The target was a cupin domain from an unclassified Streptomyces. Its binding site was a largely hydrophobic surface of β-strands, bordered by loops and a helical segment.

Target sequence: MPVSQLGRRQGTPRPAYRGADTDATLSDQLELEHAGHPGTVDPGHALVRYTIPSDGRDVLPTIRAQFHRIRTGAETTPRLETGSSVYQVFEGSGEVTVGDFSWSVTRGDLFVVPSWTRLSIRSQASPSDSDSGALDLFQFSDAPILSKLNLFRAHTEESHA

Starting 81-residue minibinder: RNIILEFLLSFVRALKRENGGISDDLYERLVDQLKEKAENGGFDFADLEGLDPDDDDYFDRMLVVLSEPMTALFEEILESQ

The two are predicted to dock like this:
Amino acid sequence: MPVSQLGRRQGTPRPAYRGADTDATLSDQLELEHAGHPGTVDPGHALVRYTIPSDGRDVLPTIRAQFHRIRTGAETTPRLETGSSVYQVFEGSGEVTVGDFSWSVTRGDLFVVPSWTRLSIRSQASPSDSDSGALDLFQFSDAPILSKLNLFRAHTEESHA
Amino acid sequence: RNIILEFLLSFVRALKRENGGISDDLYERLVDQLKEKAENGGFDFADLEGLDPDDDDYFDRMLVVLSEPMTALFEEILESQ
């Protein structure tokens, strides 16, 4: 899955990232989708992976960090990865499905997705008068470690018959 | 309650999988080490409630909580290989 990469020069192994830069990148990605150039396989889903600008590797040798934006009413295709992720809902509301279990999430909620567990995320469609809110999530995962151990795998289900 | 501990335990469980990964003995040691560190205050969630993505240290603070435990765990696994 191609994703936008974002980094900032700081002269350290972990570049500093501003939220305004992340927001602009996600918005640009969704605008490009309307022009026929989607950034992810799911309509209405934008994704940024935080990388070292000089070579595109993850910001840390052991942690992959990504920020998701899911437009109001959009839903990601179910996906499985080896390894584990922590998600934090940064803005918006929606529903997450992890394995056979579904629940509502909102700003401030944290949840864990265990290894090789089906995950899909749906942004609230029309809950209230504040319908302009996308669902924003931070994701941290151990993907870089699993890749070094040759244990990383990912599968995205097909979205149609 | 301790979401960082749950994340790290989930990772260790993934490594124990039947088709390769770590031994039962290493698994039990890693689980015990992680639980002991959590009991000694090694994973602190309180700092996450006041965070703002526009803060210069937001990303660094999120990663510091996870990075050291993940690196230590990875090094322990490599020494056992």
């Amino acid at each position: 899955m191609p994703v936008s990469q974002l980094g900032r020069r700081q002269g350290t192994p972990r570049p500093a990232y501003r939220g305004a830069d992340t927001d602009a990148t996600l918005s640009d990605q969704l605008e490009l989708e309307h022009a026929g150039h989607p950034g992810t396989v799911d309509p209405g889903h934008a994704l940024v992976r935080y990388t070292i600008p000089s070579d595109g590797r993850d910001v840390l040798p052991t942690i992959r960090a990504q920020f998701h934006r899911i437009r109001t009413g959009a839903e990601t295709t179910p996906r499985l990865e080896t390894g584990s992720s922590v998600y934090q809902v940064f803005e918006g509301s929606g529903e997450v499905t992890v394995g056979d279990f579904s629940w509502s999430v909102t700003r401030g909620d944290l949840f864990v997705v265990p290894s090789w567990t089906r995950l899909s995320i749906r942004s609230q469609a029309s809950p209230s008068d504040s319908d302009s809110g996308a669902l924003d999530l931070f994701q941290f995962s151990d993907a870089p470690i699993l890749s070094k151990l040759n244990l990383f795998r990912a599968h995205t289900e097909e979205s149609h018959a | 309650r301790n979401i960082i501990l749950e994340f790290l335990l989930s990772f260790v469980r993934a490594l124990k999988r039947e088709n390769g990964g770590i031994s039962d003995d290493l698994y039990e040691r890693l689980v015990d080490q992680l639980k002991e560190k959590a009991e000694n205050g090694g994973f602190d969630f309180a700092d996450l409630e006041g965070l703002d993505p526009d803060d210069d240290d937001y990303f660094d603070r999120m990663l510091v909580v996870l990075s050291e435990p993940m690196t230590a765990l990875f090094e322990e696994i490599l020494e056992s290989q």

On binder helix 1, I3, F7 and F11 together met target S84–V86, F111, V112 and the region around D142. On helix 3, F59 lay against target Y17, Y50 and A65, while binder M62, L63 and L66 surrounded target F140. All structures and outcomes were computed rather than measured, with each mutation's effect inferred from the predicted interface.

## Mutant 1: M70N

The M70N mutant was predicted to associate with the target less readily than the starting design. M70, on binder helix 3, had rested against target I63 and D142, and with asparagine the binder could not be placed reliably. A shorter, polar side chain probably made a poor partner for the isoleucine. Methionine was retained.

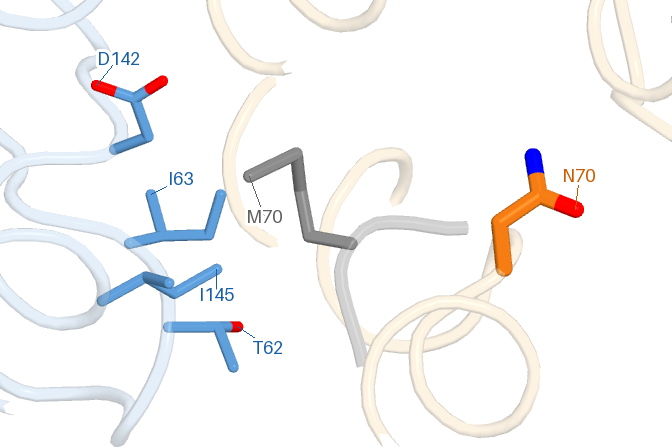
M70N laid onto the earlier design's pose, with the old side chain gray, the new one orange, and target T62, I63, D142 and I145 blue. Dashes in these pictures mark polar contacts in a single prediction; the text follows the consensus of the predictions, so the two can differ.

## Mutant 2: E6G

What E6G produced was weaker predicted binding, and it was discarded. E6, on binder helix 1, had only grazed target V112, yet the mutant had no dependable binding position. So light a contact explained little, although glycine may have destabilized the helix.

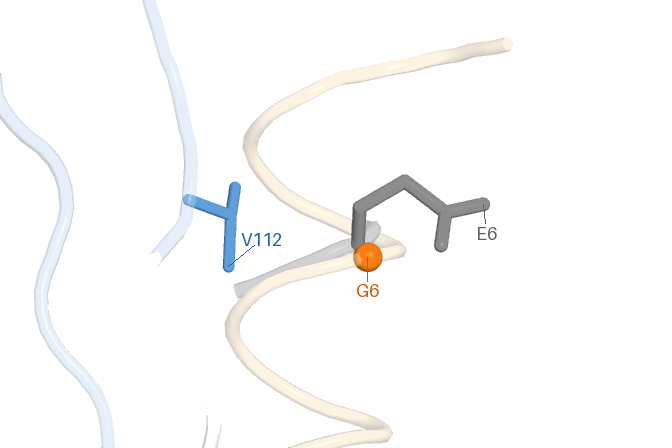
E6G beside target V112.

## Mutant 3: M62N and M70L

Judged against the starting design, the mutant carrying M62N and M70L had a looser predicted hold. The helix 3 methionines had contacted target F140 (from M62) and I63 and D142 (from M70); the mutant's placement was uncertain. A polar amide beside the aromatic ring of F140 was a plausible liability, but the effects were not separated, and the pair was dropped.

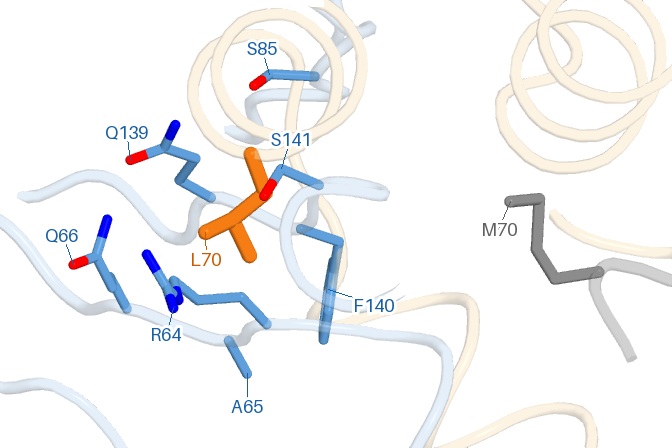
M70L laid onto the earlier design's pose, with target residues including A65, S85, F140 and S141.

## Mutant 4: A14T

The A14T mutant was predicted to associate far more readily than the starting design and became the best design so far. Alanine, on binder helix 1, had scarcely reached target S115, whereas threonine packed against both S115 and L146. The binder also shifted, bringing its I3 onto target V86 and its F7 onto target I63. The modestly larger side chain appeared to fill a gap and help seat the helix.

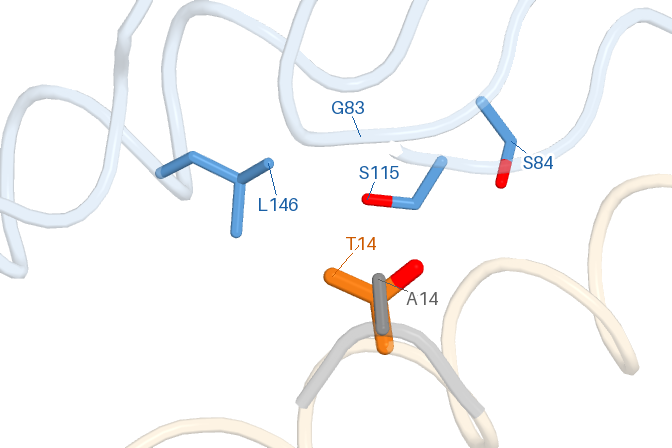
A14T with target G83, S84, S115 and L146.

## Mutant 5: F7L and F74Y

Together, F7L and F74Y produced weaker predicted binding than the best design so far, and neither was kept. On binder helix 1, L7 still met target S84 and V86 but lost the phenylalanine's contacts with I63, S85, S141 and D142. On helix 3, Y74 preserved the packing against target I145. The binder moved, its I3 leaving target L110 and its T71 gaining a hydrogen bond to target T62. Loss of the broad ring at position 7 was the likelier cause, though it was not tested alone.

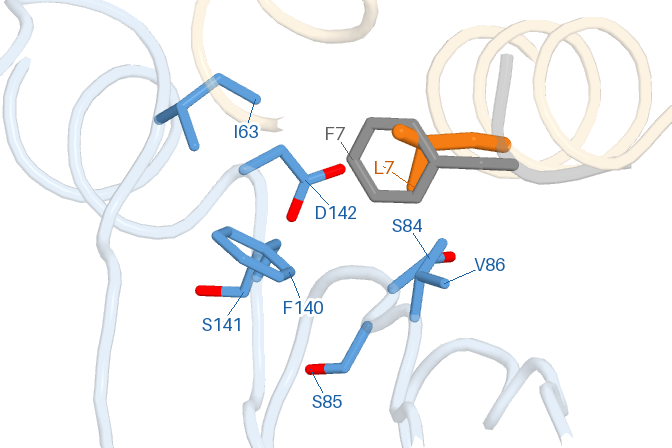
F7L with target I63, S84–V86 and F140–D142.

## Mutant 6: I3V

Compared with the best design so far, the I3V mutant's modelled hold was much looser, so isoleucine stayed. Near the start of binder helix 1, valine maintained contact with target V86 and L110 but no longer reached F111 or V112. Binder T71 gained a hydrogen bond to target T62. The shorter reach may have been costly in this particular sequence background.

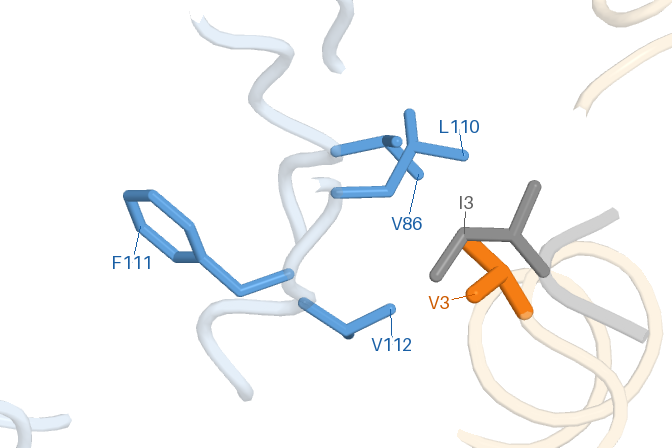
I3V with target V86, L110, F111 and V112.

## Mutant 7: D55Q and S67W

With D55Q and S67W, the binder was predicted to associate far less readily than the best design so far, and both were rejected. Binder loop position 55 made no lasting target contact in either form. On helix 3, S67 had brushed target L60, T62 and I63; tryptophan packed against L60, P61 and I63 and hydrogen-bonded to T62.

Binder D60 also gained a salt bridge to target R14, and binder T71 a hydrogen bond to target T62, but binder F59 lost target A65. Despite the added contacts, the bulky indole may have disturbed the seating of the helix.

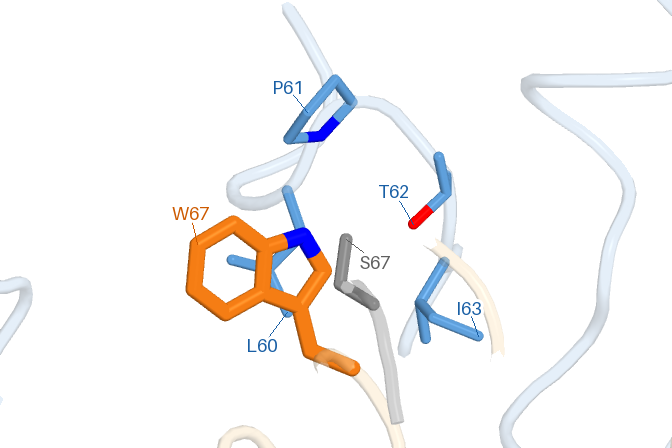
S67W with target L60, P61, T62 and I63.

## Mutant 8: E68D

E68D left predicted binding essentially unaltered and was not carried forward. Neither side chain at this helix 3 position consistently touched the target, so shortening it while preserving the charge presumably mattered little.

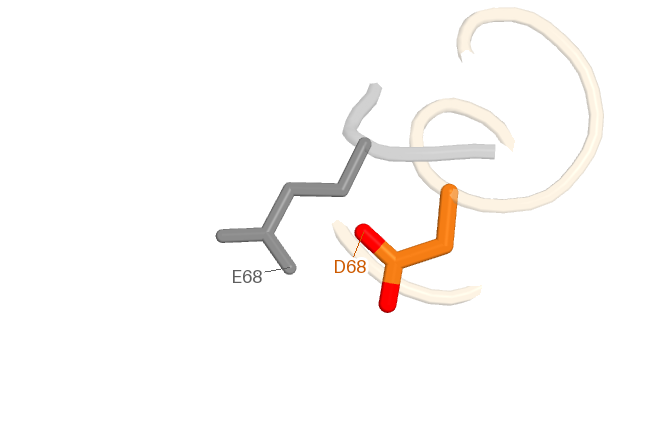
E68D, with no target residue near enough to be drawn.

## Mutant 9: M70L

Judged against the best design so far, the M70L mutant's predicted hold was firmer, and the mutation was kept alongside A14T. In this background, M70 on helix 3 had packed only against target I145. Leucine added T62, I63 and D142, although binder F7 lost target S141. Its compact, branched hydrophobic shape probably fitted better between the target's loops and helix. This also cast suspicion on M62N in mutant 3, although that design lacked A14T.

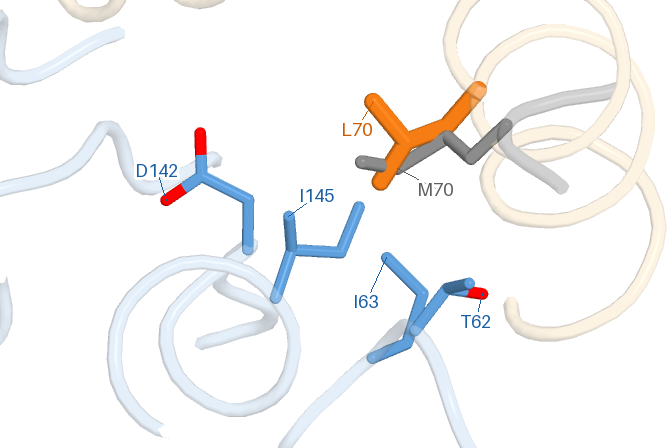
M70L with target T62, I63, D142 and I145.

## Mutant 10: S67I

The S67I mutant was predicted to associate much less readily than the best design so far and was discarded. Serine had sat lightly against target L60, T62 and I63, whereas isoleucine yielded no reliable complex. Taken with the tryptophan-containing mutant, this suggested that helix 3 needed a small residue where it passed this target loop.

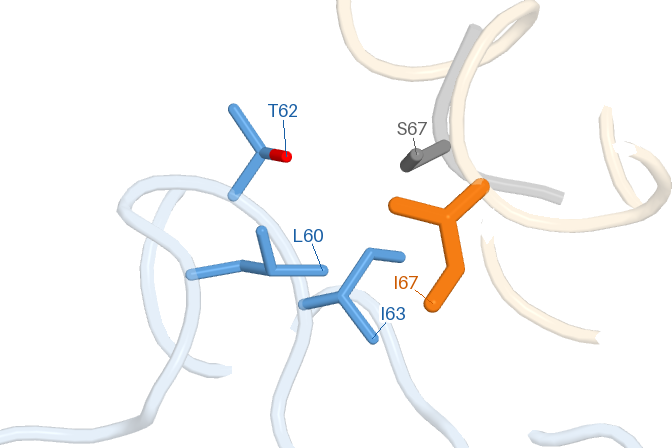
S67I with target L60, T62 and I63.

## Mutant 11: T14H

What T14H produced was far weaker predicted binding, so threonine was retained. Binder T14 had nestled against target S115 and L146, but with histidine the binding position was uncertain. A space that suited threonine better than alanine was probably too tight for an imidazole ring.

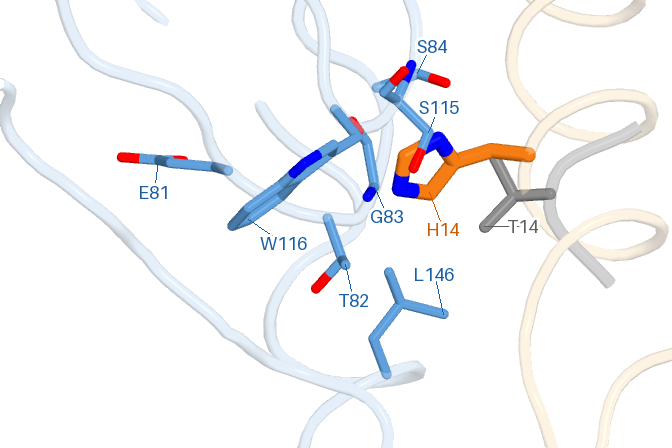
T14H laid onto the earlier design's pose, with target E81–S84, S115, W116 and L146.

## Mutant 12: L15I and D54L

Relative to the best design so far, L15I with D54L gave a looser modelled hold, and neither was adopted. On binder helix 1, leucine and isoleucine alike only skimmed target L146, L149 and L151. Binder loop position 54 exchanged faint contacts with target F90 and R107 for equally faint ones with R18 and T22. These marginal changes did not explain the result.

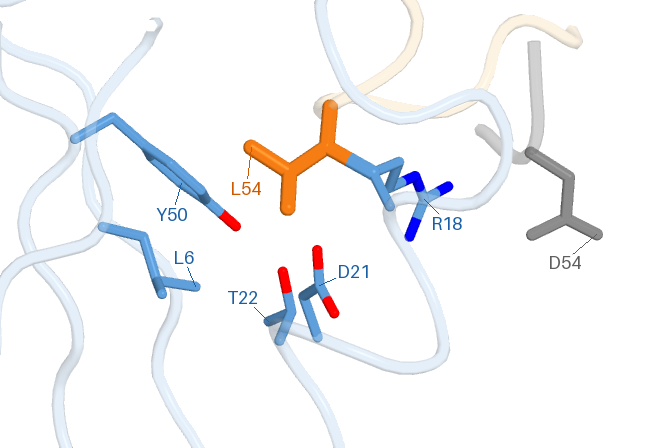
D54L, with the old binder laid onto the new pose, near target L6, R18, D21, T22 and Y50.

## Mutant 13: E6K

The E6K mutant was predicted to associate far less readily than the best design so far, and glutamate stayed. Binder E6 by now packed against target V112, which lysine hardly reached. Binder F7, L63 and F74 also lost contact with target S85, V59 and L149, respectively. As with glycine, the effect seemed to extend beyond one contact, perhaps because glutamate helped to stabilize or position helix 1.

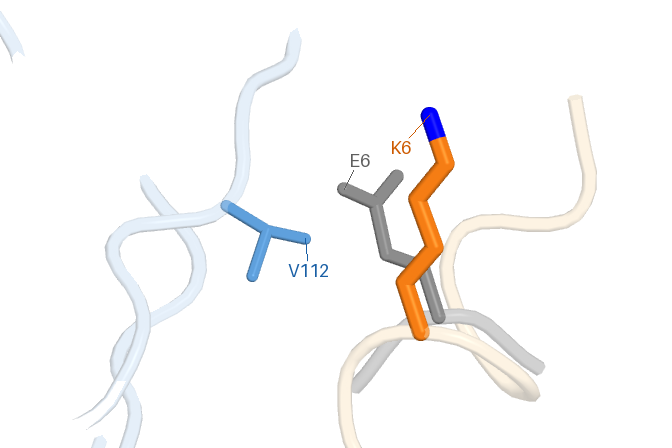
E6K beside target V112.

## Mutant 14: I3V and L15I

I3V and L15I together produced about the same predicted binding as the best design so far and were not carried forward. On binder helix 1, V3 kept target V86 but lost L110, F111 and V112. Binder I15 grazed only target L149, where leucine had also brushed L146 and L151. The contacts did not reveal why valine was tolerated here and not in mutant 6, which lacked both M70L and L15I.

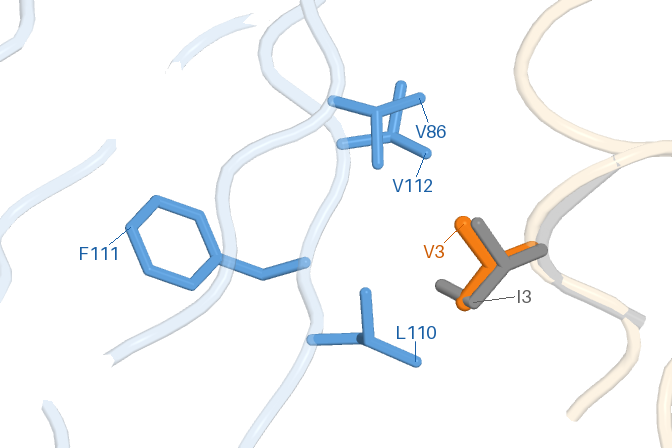
I3V near target V86, L110, F111 and V112.

## Mutant 15: I3V and Y58H

Judged against the best design so far, the mutant carrying I3V and Y58H had a firmer predicted hold, and both mutations joined A14T and M70L. Binder V3 again retained only target V86. On helix 3, H58 preserved the tyrosine's hydrogen bond to target Q88 but gave up its packing against Q88, F90 and F138. Meanwhile, binder loop residue L51 settled onto target Q88 and F90. The smaller ring may have made room for that loop, although Y58H was not tested alone.

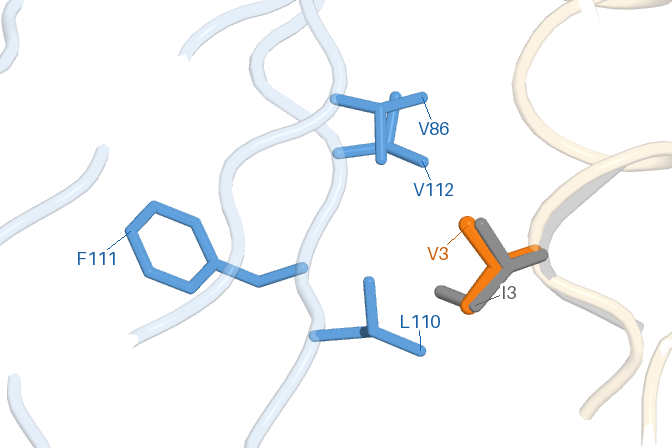
I3V alongside target V86, L110, F111 and V112.

## Mutant 16: H58S

The H58S mutant was predicted to associate less readily than the best design so far and was rejected. Serine barely reached target Q88, and the hydrogen bond disappeared. So did the backbone hydrogen bond between binder L48 and target Q88, and the packing of binder L51 against target Q88 and F90.

Binder T14 regained target L146 and binder D52 formed a salt bridge with target R107, while binder D54 approached the like-charged target E91. Serine was probably too short to support the network around Q88.

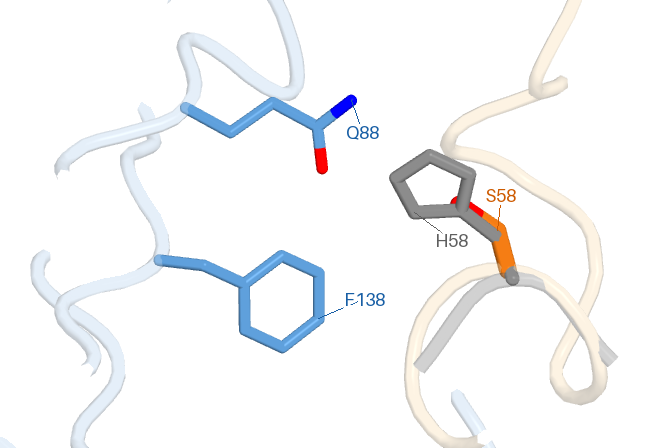
H58S with target Q88 and F138.

## Mutant 17: M62Y

What M62Y produced was weaker predicted binding, so methionine remained. On binder helix 3, M62 had packed against target F140; tyrosine instead met Q88, F90 and F138 and hydrogen-bonded to Q88. Binder H58 lost its own bond to that glutamine, and binder F59 lost target A65 and F140. The larger side chain appeared to gain its contacts at its neighbours' expense.

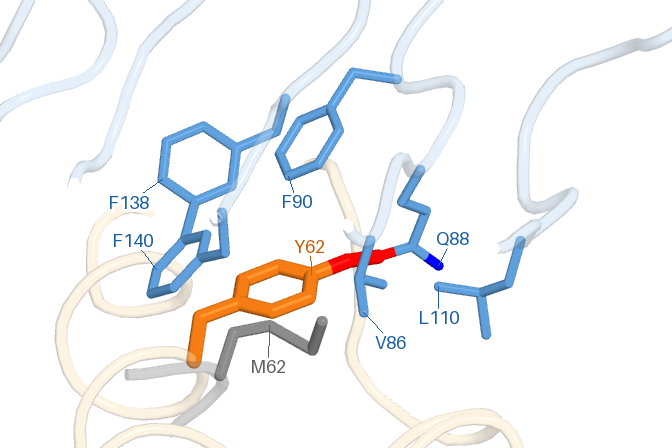
M62Y with target V86, Q88, F90, L110, F138 and F140.

## Final design and target preferences

The best design overall was mutant 15, carrying I3V, A14T, Y58H and M70L. It was predicted to bind far more tightly than the starting design, and its interface was modelled with confidence.

Final sequence: RNVILEFLLSFVRTLKRENGGISDDLYERLVDQLKEKAENGGFDFADLEGLDPDDDDHFDRMLVVLSEPLTALFEEILESQ

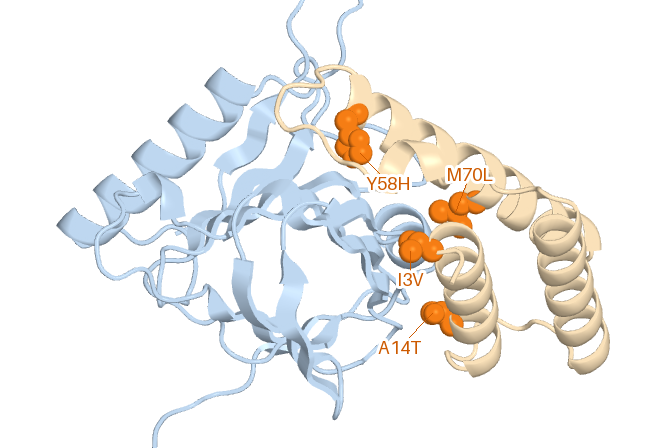
The whole final complex, with the target pale blue, the binder pale orange and the side chains that differ from the start as orange spheres.

The predictions favored a hydrophobic face built from binder helices 1 and 3. On helix 1, this meant an aromatic F7 over target I63 and S84–V86, binder F11 against target D142 and I145, and a modestly sized threonine at position 14 beside target S115. On helix 3, it meant a branched L70 between target I63 and I145, with binder F59, M62, L63 and L66 around target F140. Binder F11, F59, L63 and L66 were never varied, so their roles rested on contacts alone. Target Q88 offered a polar anchor, apparently best served by a residue at binder position 58 long enough to hydrogen-bond yet compact enough to admit the neighbouring loop.

At binder position 3, tolerance of valine depended on the rest of the sequence. The predictions disfavored glycine or lysine in place of binder E6, histidine at 14, tyrosine at 62, serine at 58, asparagine at 70 and bulky residues at 67. Overall, they favored side chains sized to the available space over larger ones that added contacts while displacing others.